Mutations in a minibinder designed against a pre-crRNA processing endonuclease

The target was a pre-crRNA processing endonuclease from the Terrabacteria group, possibly a single domain of it.

Target sequence: MASKLFAYSLKGRRALFTDPVSRMGGEKMSYLFPTYQALKGITESIYWKPTFIWQIRRVRVMAQIQTESVGVRPIKFNSASANELSYYTYLRDVHYQVEVQFDWNYNRTNLEQDRDFRKHEAMFERSLAKGGRRDIFLGTRECQGYVAPCVFGEGEGAYDNVEQLGYGIQFHSFIYPDENREVVEKKGVSYADLKVNLWQPVLKNGILTFPDPEECPHQRVLYQDPIRSFTPGENFSFLEDIL

Starting binder sequence: FNMIAWIARNAKYFPKKPRRMLEELLRVEEEIERNGLADDPEAQEKINEMLVDLVEEMGKELIRARR

Folding the sequences together gives this model.
């Protein structure tokens, strides 16, 4: 049904994993670990085709969680004094192991001939060995990341002996209409909901286990949109690209 | 992550409806703390629901800003 499991290491000097609420504010504060949405985007930057959807299974926090607050000059200086700065709170010196697998995007009916597990598994492995097909960013473009192959669970992690840490409710992911399995037909056009998902993470011995987006305990429908046909070479925009 | 401090510094950037929702969240959190209910499961569930409502409204605002 799905590909084999893959694992990769993810490192960077800084990370800024945020949510939709923080997009409206002048100051950004990172979550203490990556979101499902951020890891999906990072995994896509390693290798992805519209033929399939990445599924983020687990992340293991290898480095002790450290934060760093940095003053950033606002793009708009409307009412700010000459000495005021907006403060971003970054994670510092991050290191994760990420466990992923993919399955077909069945909304891409015109890509059925590209549904070859061995092809995409080999392409992912080759792209990962080269550090990804595209630049890797940890939540924002100023936070460059680095990926390499690894064995999930290998090596010592900073939280291996911490049995359980619970956290408050946090952003998990969006479900985009083009990837939503719940499809409604209206007058020959396929529609699906755009959803936002939230959950309460639990870190067990350094490992977060993500629910699937469809199984998140808190889901809200934002809109219902037509599913767009995909043709190779067409431009495509997402919510996180617009703002 | 100190949500209350972030809220105080950033609420002025929010559109009217999310800002009111955020301000109401602050009032409810203050009442919960004043009554010694910070660890009460029902109080936590109320705060969680208000946060989910806020994220939903902010998501809708992002869509409205799309061209």
């Amino acid at each position: 049904m799905a590909s084999k499991l893959f694992a990769y290491s993810l490192k960077g000097r800084r990370a800024l994993f945020t949510d939709p609420v923080s997009r409206m504010g002048g100051e950004k504060m990172s979550y203490l670990f990556p979101t499902y949405q951020a890891l999906k985007g990072i995994t896509e930057s390693i290798y992805w085709k519209p033929t399939f959807i990445w599924q983020i299974r687990r992340v293991r926090v290898m480095a002790q969680i450290q934060t760093e607050s940095v003053g950033v000059r606002p793009i708009k200086f409307n009412s700010a004094s000459a000495n005021e700065l907006s403060y971003y709170t970054y994670l510092r010196d991050v290191h994760y192991q990420v466990e992923v697998q993919f399955d077909w995007n069945y909304n891409r009916t015109n890509l059925e001939q590209d549904r070859d597990f061995r092809k995409h598994e080999a392409m992912f492995e080759r792209s990962l060995a080269k550090g990804g097909r595209r630049d890797i960013f940890l939540g924002t473009r100023e936070c460059q990341g680095y990926v390499a192959p690894c064995v999930f669970g290998e090596g010592e992690g900073a939280y291996d002996n911490v049995e359980q840490l619970g956290y408050g409710i946090q952003f998990h992911s969006f479900i985009y209409p083009d990837e939503n399995r719940e499809v409604v037909e209206k007058k020959g056009v396929s529609y699906a909901d755009l959803k936002v998902n939230l959950w309460q993470p639990v870190l067990k011995n350094g490992i977060l286990t993500f629910p699937d987006p469809e199984e998140c305990p808190h889901q809200r429908v934002l809109y219902q949109d037509p599913i767009r046909s995909f043709t190779p070479g067409e431009n495509f925009s997402f919510l996180e690209d617009i703002l | 992550f100190n949500m209350i401090a972030w809220i105080a510094r950033n609420a002025k950037y929010f559109p009217k409806k999310p800002r009111r929702m955020l301000e109401e969240l602050l009032r409810v959190e203050e009442e919960i703390e004043r009554n010694g209910l910070a660890d009460d499961p029902e109080a936590q569930e109320k705060i969680n629901e208000m946060l989910v409502d806020l994220v939903e409204e902010m998501g809708k605002e992002l869509i409205r800003a799309r061209r």

Nothing was tested in the laboratory, and all structures and effects on binding are model predictions.

1. The binder mutations E49->Y + V52->M + L54->F + A65->K ranked level with the starting design, which remained the reference. In the binder's third helix, Y49 exchanged a salt bridge to target R220 for a backbone hydrogen bond. M52 kept valine's contacts and added target Q219, F54 reached target V21, and position 65 stayed off the interface. Gains and losses may have cancelled.

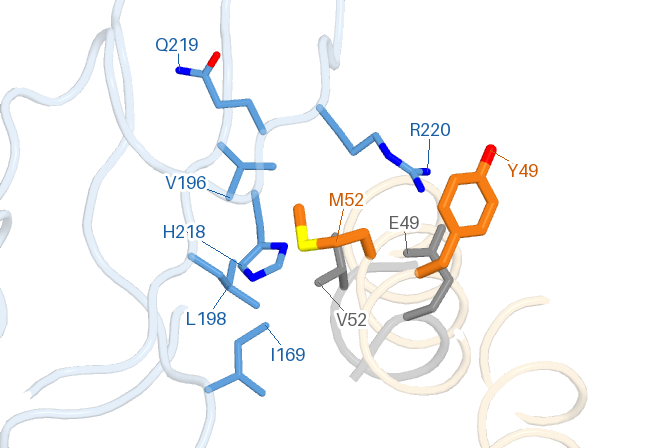
V52->M and E49->Y near target L198, H218 and R220, with old side chains gray, new ones orange and target residues blue. Dashes in these pictures mark polar contacts in a single prediction; the discussion ignores those that don't recur across predictions.

2. F1->R + V55->A + E56->D + K60->W ranked far lower and was discarded. The model could not place this variant reliably, so only the old contacts offer clues. F1 had rested on target M29, V55 on V21 and L198, and K60 on L222, while E56 had paired with R220. Lost nonpolar packing or crowding by tryptophan may have contributed.

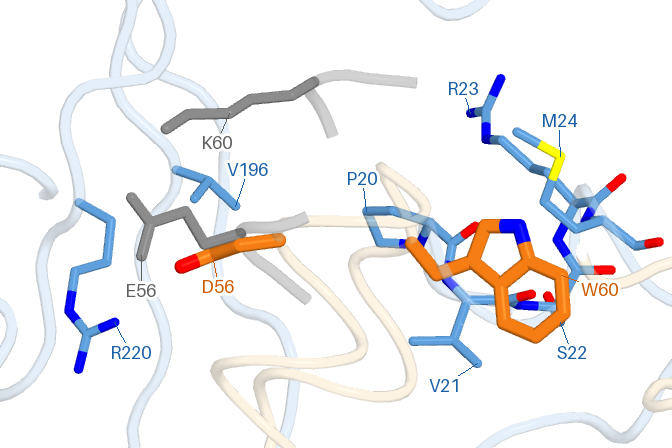
E56->D and K60->W laid onto the reference pose, with target P20 to M24, V196 and R220.

3. L62->E + I63->S + A65->I was also far inferior by the score, with no dependable pose. Late in the third helix, L62 had covered target P20, M24 and L243, and I63 had met L194, L222, Y223 and L239. A charge and a small polar group probably suited this hydrophobic surface poorly.

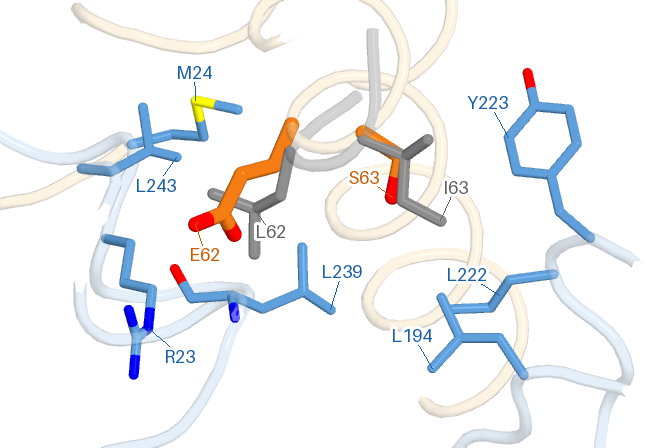
L62->E and I63->S laid onto the reference pose, with target M24, L194, L222, Y223 and L243.

4. R9->Y + L62->M + R64->L was predicted to impair binding and was dropped. Y9, in the first helix, lay against target E27 but could not form arginine's salt bridge. M62 retained only target P20, and position 64 made no stable contact in either form. No single mutation could be blamed.

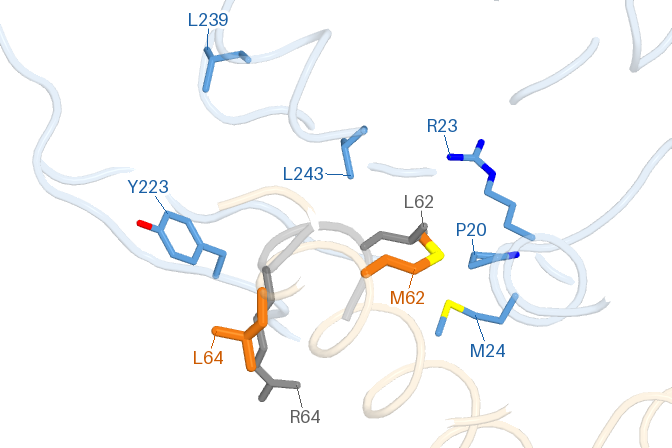
L62->M and R64->L with target P20, R23, M24, Y223 and L243.

5. K12->R alone ranked below the starting design. Neither side chain engaged the target consistently from this first-helix position. Elsewhere, binder M3 gained target Q170 and binder F14 lost V21, but the contacts did not clearly explain the decline.

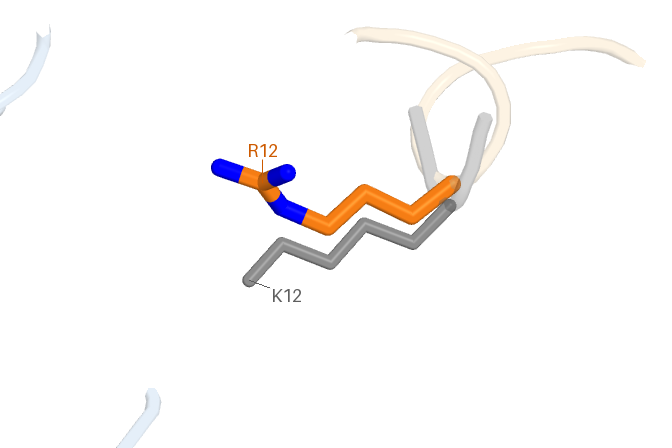
K12->R, with no target residue close enough to be drawn.

6. L62->M alone was predicted to improve binding and became the reference. Methionine kept target M24 and exchanged P20 and L243 for R23, while binder I7 and R66 gained target V21 and F238. Its flexible chain may have fitted the target's P20 to M24 helix more comfortably. This suggested that the setback in variant 4 involved R9->Y or R64->L.

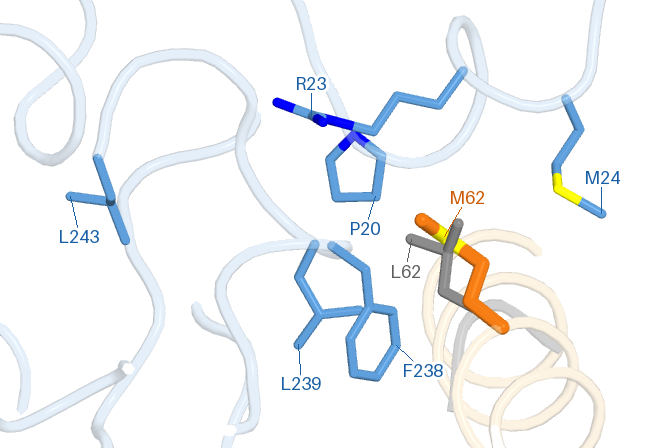
L62->M with target P20, R23, M24, F238 and L243.

7. W6->Y + K12->R + E56->A + G59->L ranked far higher, and all four mutations were carried forward. Where glycine had only grazed target L222, L59 packed against P20, V21, F174, V196 and L222. Filling this hydrophobic hollow was a plausible source of the gain, although it was never isolated. Y6 kept tryptophan's contact with target M29, added S22 and E27, and hydrogen-bonded to the E27 backbone. R12, unfavorable alone, now paired with target E84. A56 gave up a salt bridge to target R220 but still touched it.

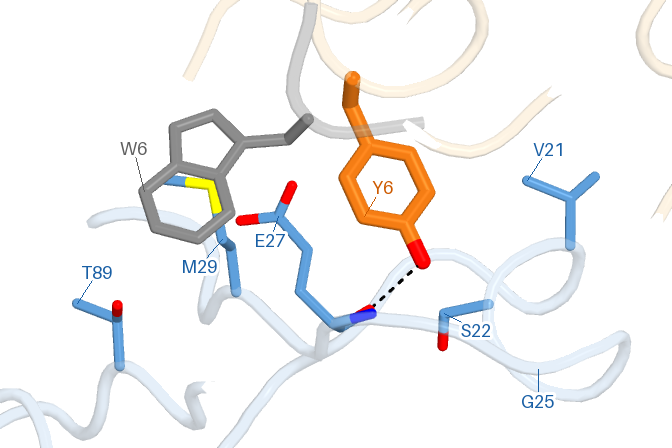
W6->Y with target V21, S22, G25, E27 and M29.

8. F1->Y + R9->H + L59->I was less likely to bind, by the model, and was set aside. Y1 lost phenylalanine's contacts with target M29 and Y31, and H9 lost the salt bridge to E27. I59 no longer reached target V21 or V196, perhaps because a side chain branched near the backbone filled the hollow less well.

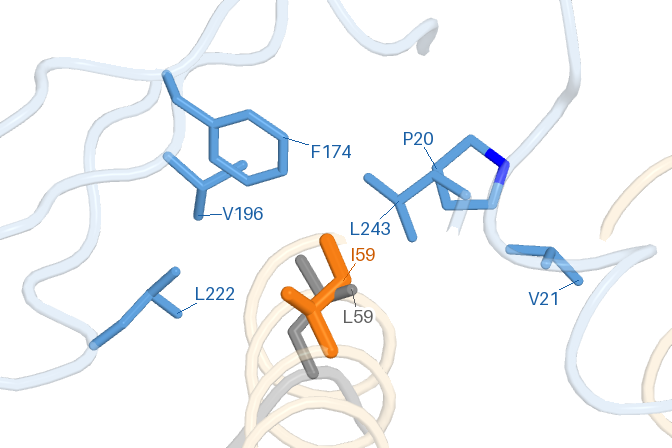
L59->I with target P20, V21, F174, V196 and L222.

9. R9->Q + F14->T + R66->E left the ranking essentially unchanged, and the reference stood. Q9 lost the salt bridge to target E27, and T14, in the loop after the first helix, lost target M24. E66 removed a positive charge from beside target R23, which may have compensated. Alternatively, the lost contacts mattered little.

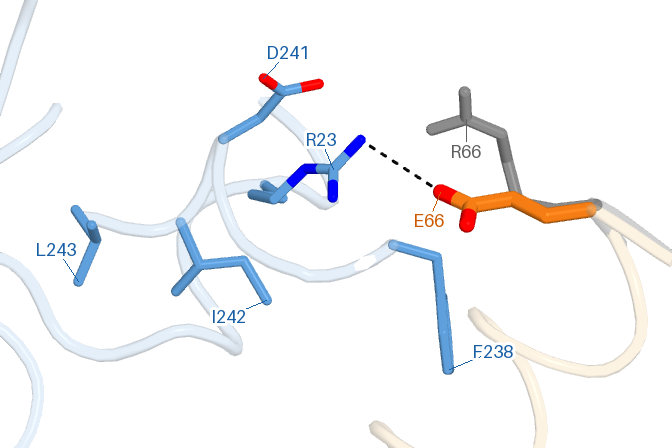
R66->E with target R23, F238, D241 and I242.

10. V52->R + A56->W + M58->S was predicted to diminish binding sharply and was not retained. R52 lost valine's contact with the like-charged target R220, W56 spread over the target strands from V196 to R220, and S58 put a small polar group against V21 and M24. The binder shifted, and its F1 left target M29 and Y31. The added bulk may have forced this movement.

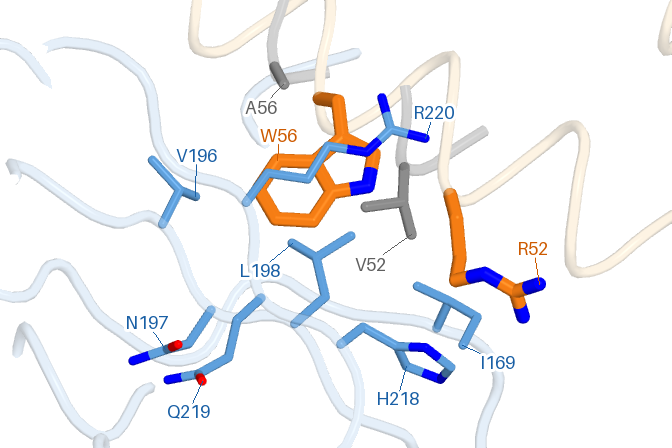
V52->R and A56->W with target I169, V196, L198, H218 and R220.

11. F1->M + M3->L + M58->I was superior by the score and became the reference. M1 preserved the packing on target M29 and Y31. Position 3 moved from target I169, Q170 and L198 to D19, and I58 kept V21 but released M24. Binder Y6 and V55 both gained target V21, so closer seating around that residue may explain the joint benefit.

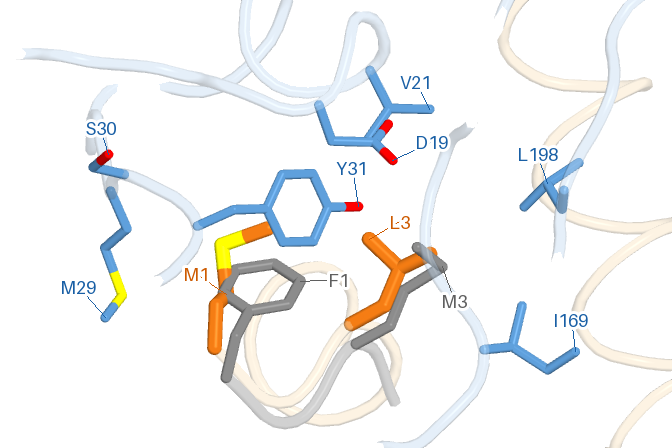
M3->L and F1->M with target D19, V21, M29, Y31 and L198.

12. M1->R + L51->V + V55->Y ranked lower and was abandoned. R1 lost target M29 and Y31, and the shorter V51 only brushed I169. Y55 kept valine's contacts, added target F171 and V196, and hydrogen-bonded to D19. However, binder L3 lost D19 and binder N10 lost its bond to the E27 backbone, so the ring may have disturbed the first helix.

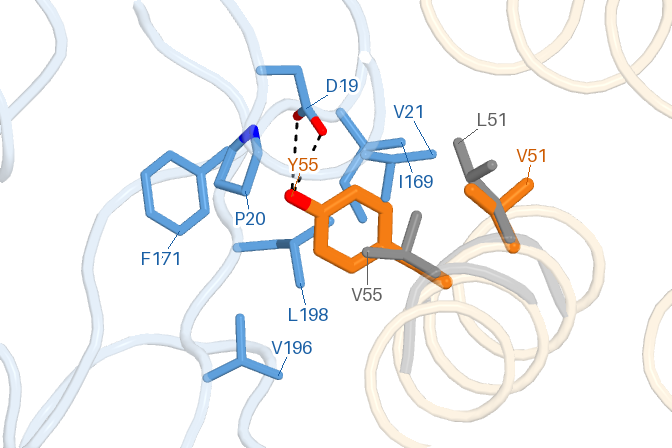
V55->Y and L51->V with target D19, V21, I169, F171 and L198.

13. F14->M + L51->M + V55->I + R67->P was predicted to weaken binding, so the reference was kept. The methionines maintained the existing contacts with target M24 and I169, respectively. I55 held target L198 but lost V21, and the terminal P67 gave up both packing on Y223 and a salt bridge to D225. Either loss could have contributed.

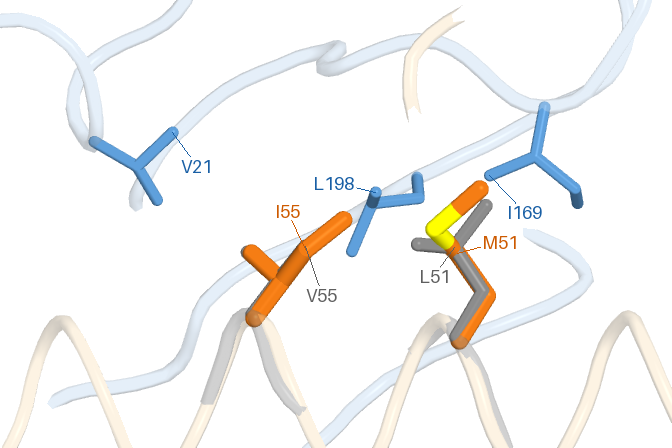
V55->I and L51->M with target V21, I169 and L198.

14. R12->V + Y13->E + L51->F + D53->S was much less likely to bind, by the model, and was discarded. Y13 had lain across target G25, G26 and F77, a surface suited to a flat ring, and E13 lost that packing. S53 reduced a salt bridge with target R220 to a hydrogen bond. These losses probably outweighed the reach of F51 to target L198. Position 12 had no lasting contact before or after.

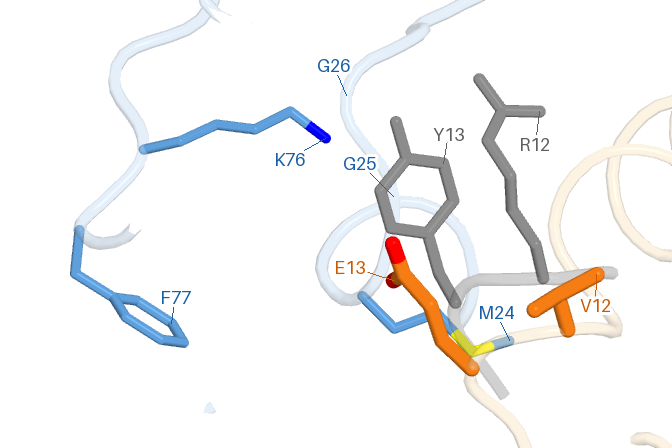
Y13->E and R12->V with target M24, G25, G26, K76 and F77.

15. N10->P + F14->T + V52->Y ranked far below the reference. N10 had hydrogen-bonded to the backbone and side chain of target E27. Proline lost these bonds and may have distorted the first helix. T14 bonded to the target M24 backbone, and Y52 bonded to H218 but lost R220. The binder shifted, detaching its M1 and L3. Since F14->T had been tolerated in variant 9, the other mutations were likelier causes.

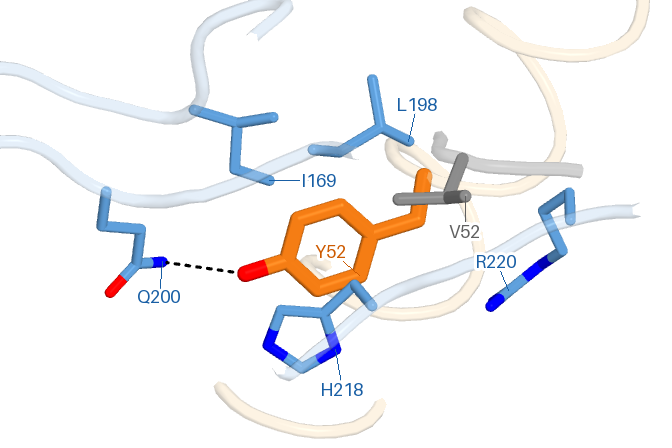
V52->Y with target I169, L198, Q200, H218 and R220.

The best design was variant 11, which carried F1->M + M3->L + W6->Y + K12->R + E56->A + M58->I + G59->L + L62->M. It ranked far above the start and had a confidently modelled interface.

Final binder sequence: MNLIAYIARNARYFPKKPRRMLEELLRVEEEIERNGLADDPEAQEKINEMLVDLVAEILKEMIRARR

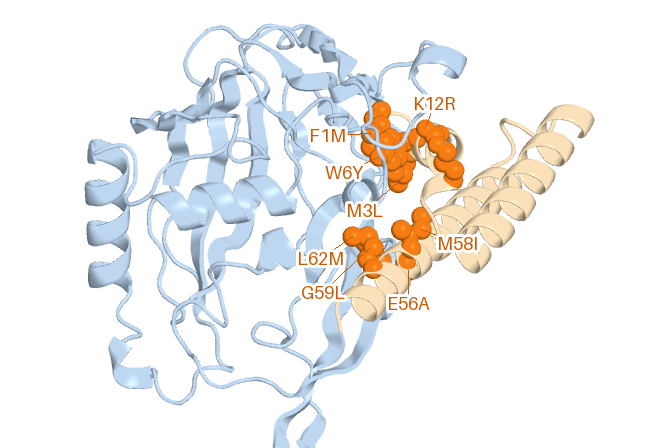
The final complex, with the target pale blue, the binder pale orange and side chains that differ from the start as orange spheres.

The predictions favored a nonpolar face on the binder's third helix: L59 in the hollow beside target P20, V21 and L222, M62 against R23 and M24, and I63 against L222 and Y223. Compact side chains at binder positions 52, 55 and 56 suited the target strands, with L51 on target I169, I58 on V21, and acidic residues at 49 and 53 facing R220. Toward the binder's N-terminus, they favored a nonpolar residue at 1 for target M29 and Y31, Y6 and N10 for hydrogen bonds to E27, and an aromatic ring at 13 over G25 and G26. The salt bridge from binder R9 appeared less essential.

The predictions generally disfavored polar or charged replacements at binder positions 1, 13, 58, 62 and 63, large rings or arginine at 52, 55 and 56, and proline at 10. Most of these preferences were inferred from combined mutations, and only L62->M was predicted to help on its own.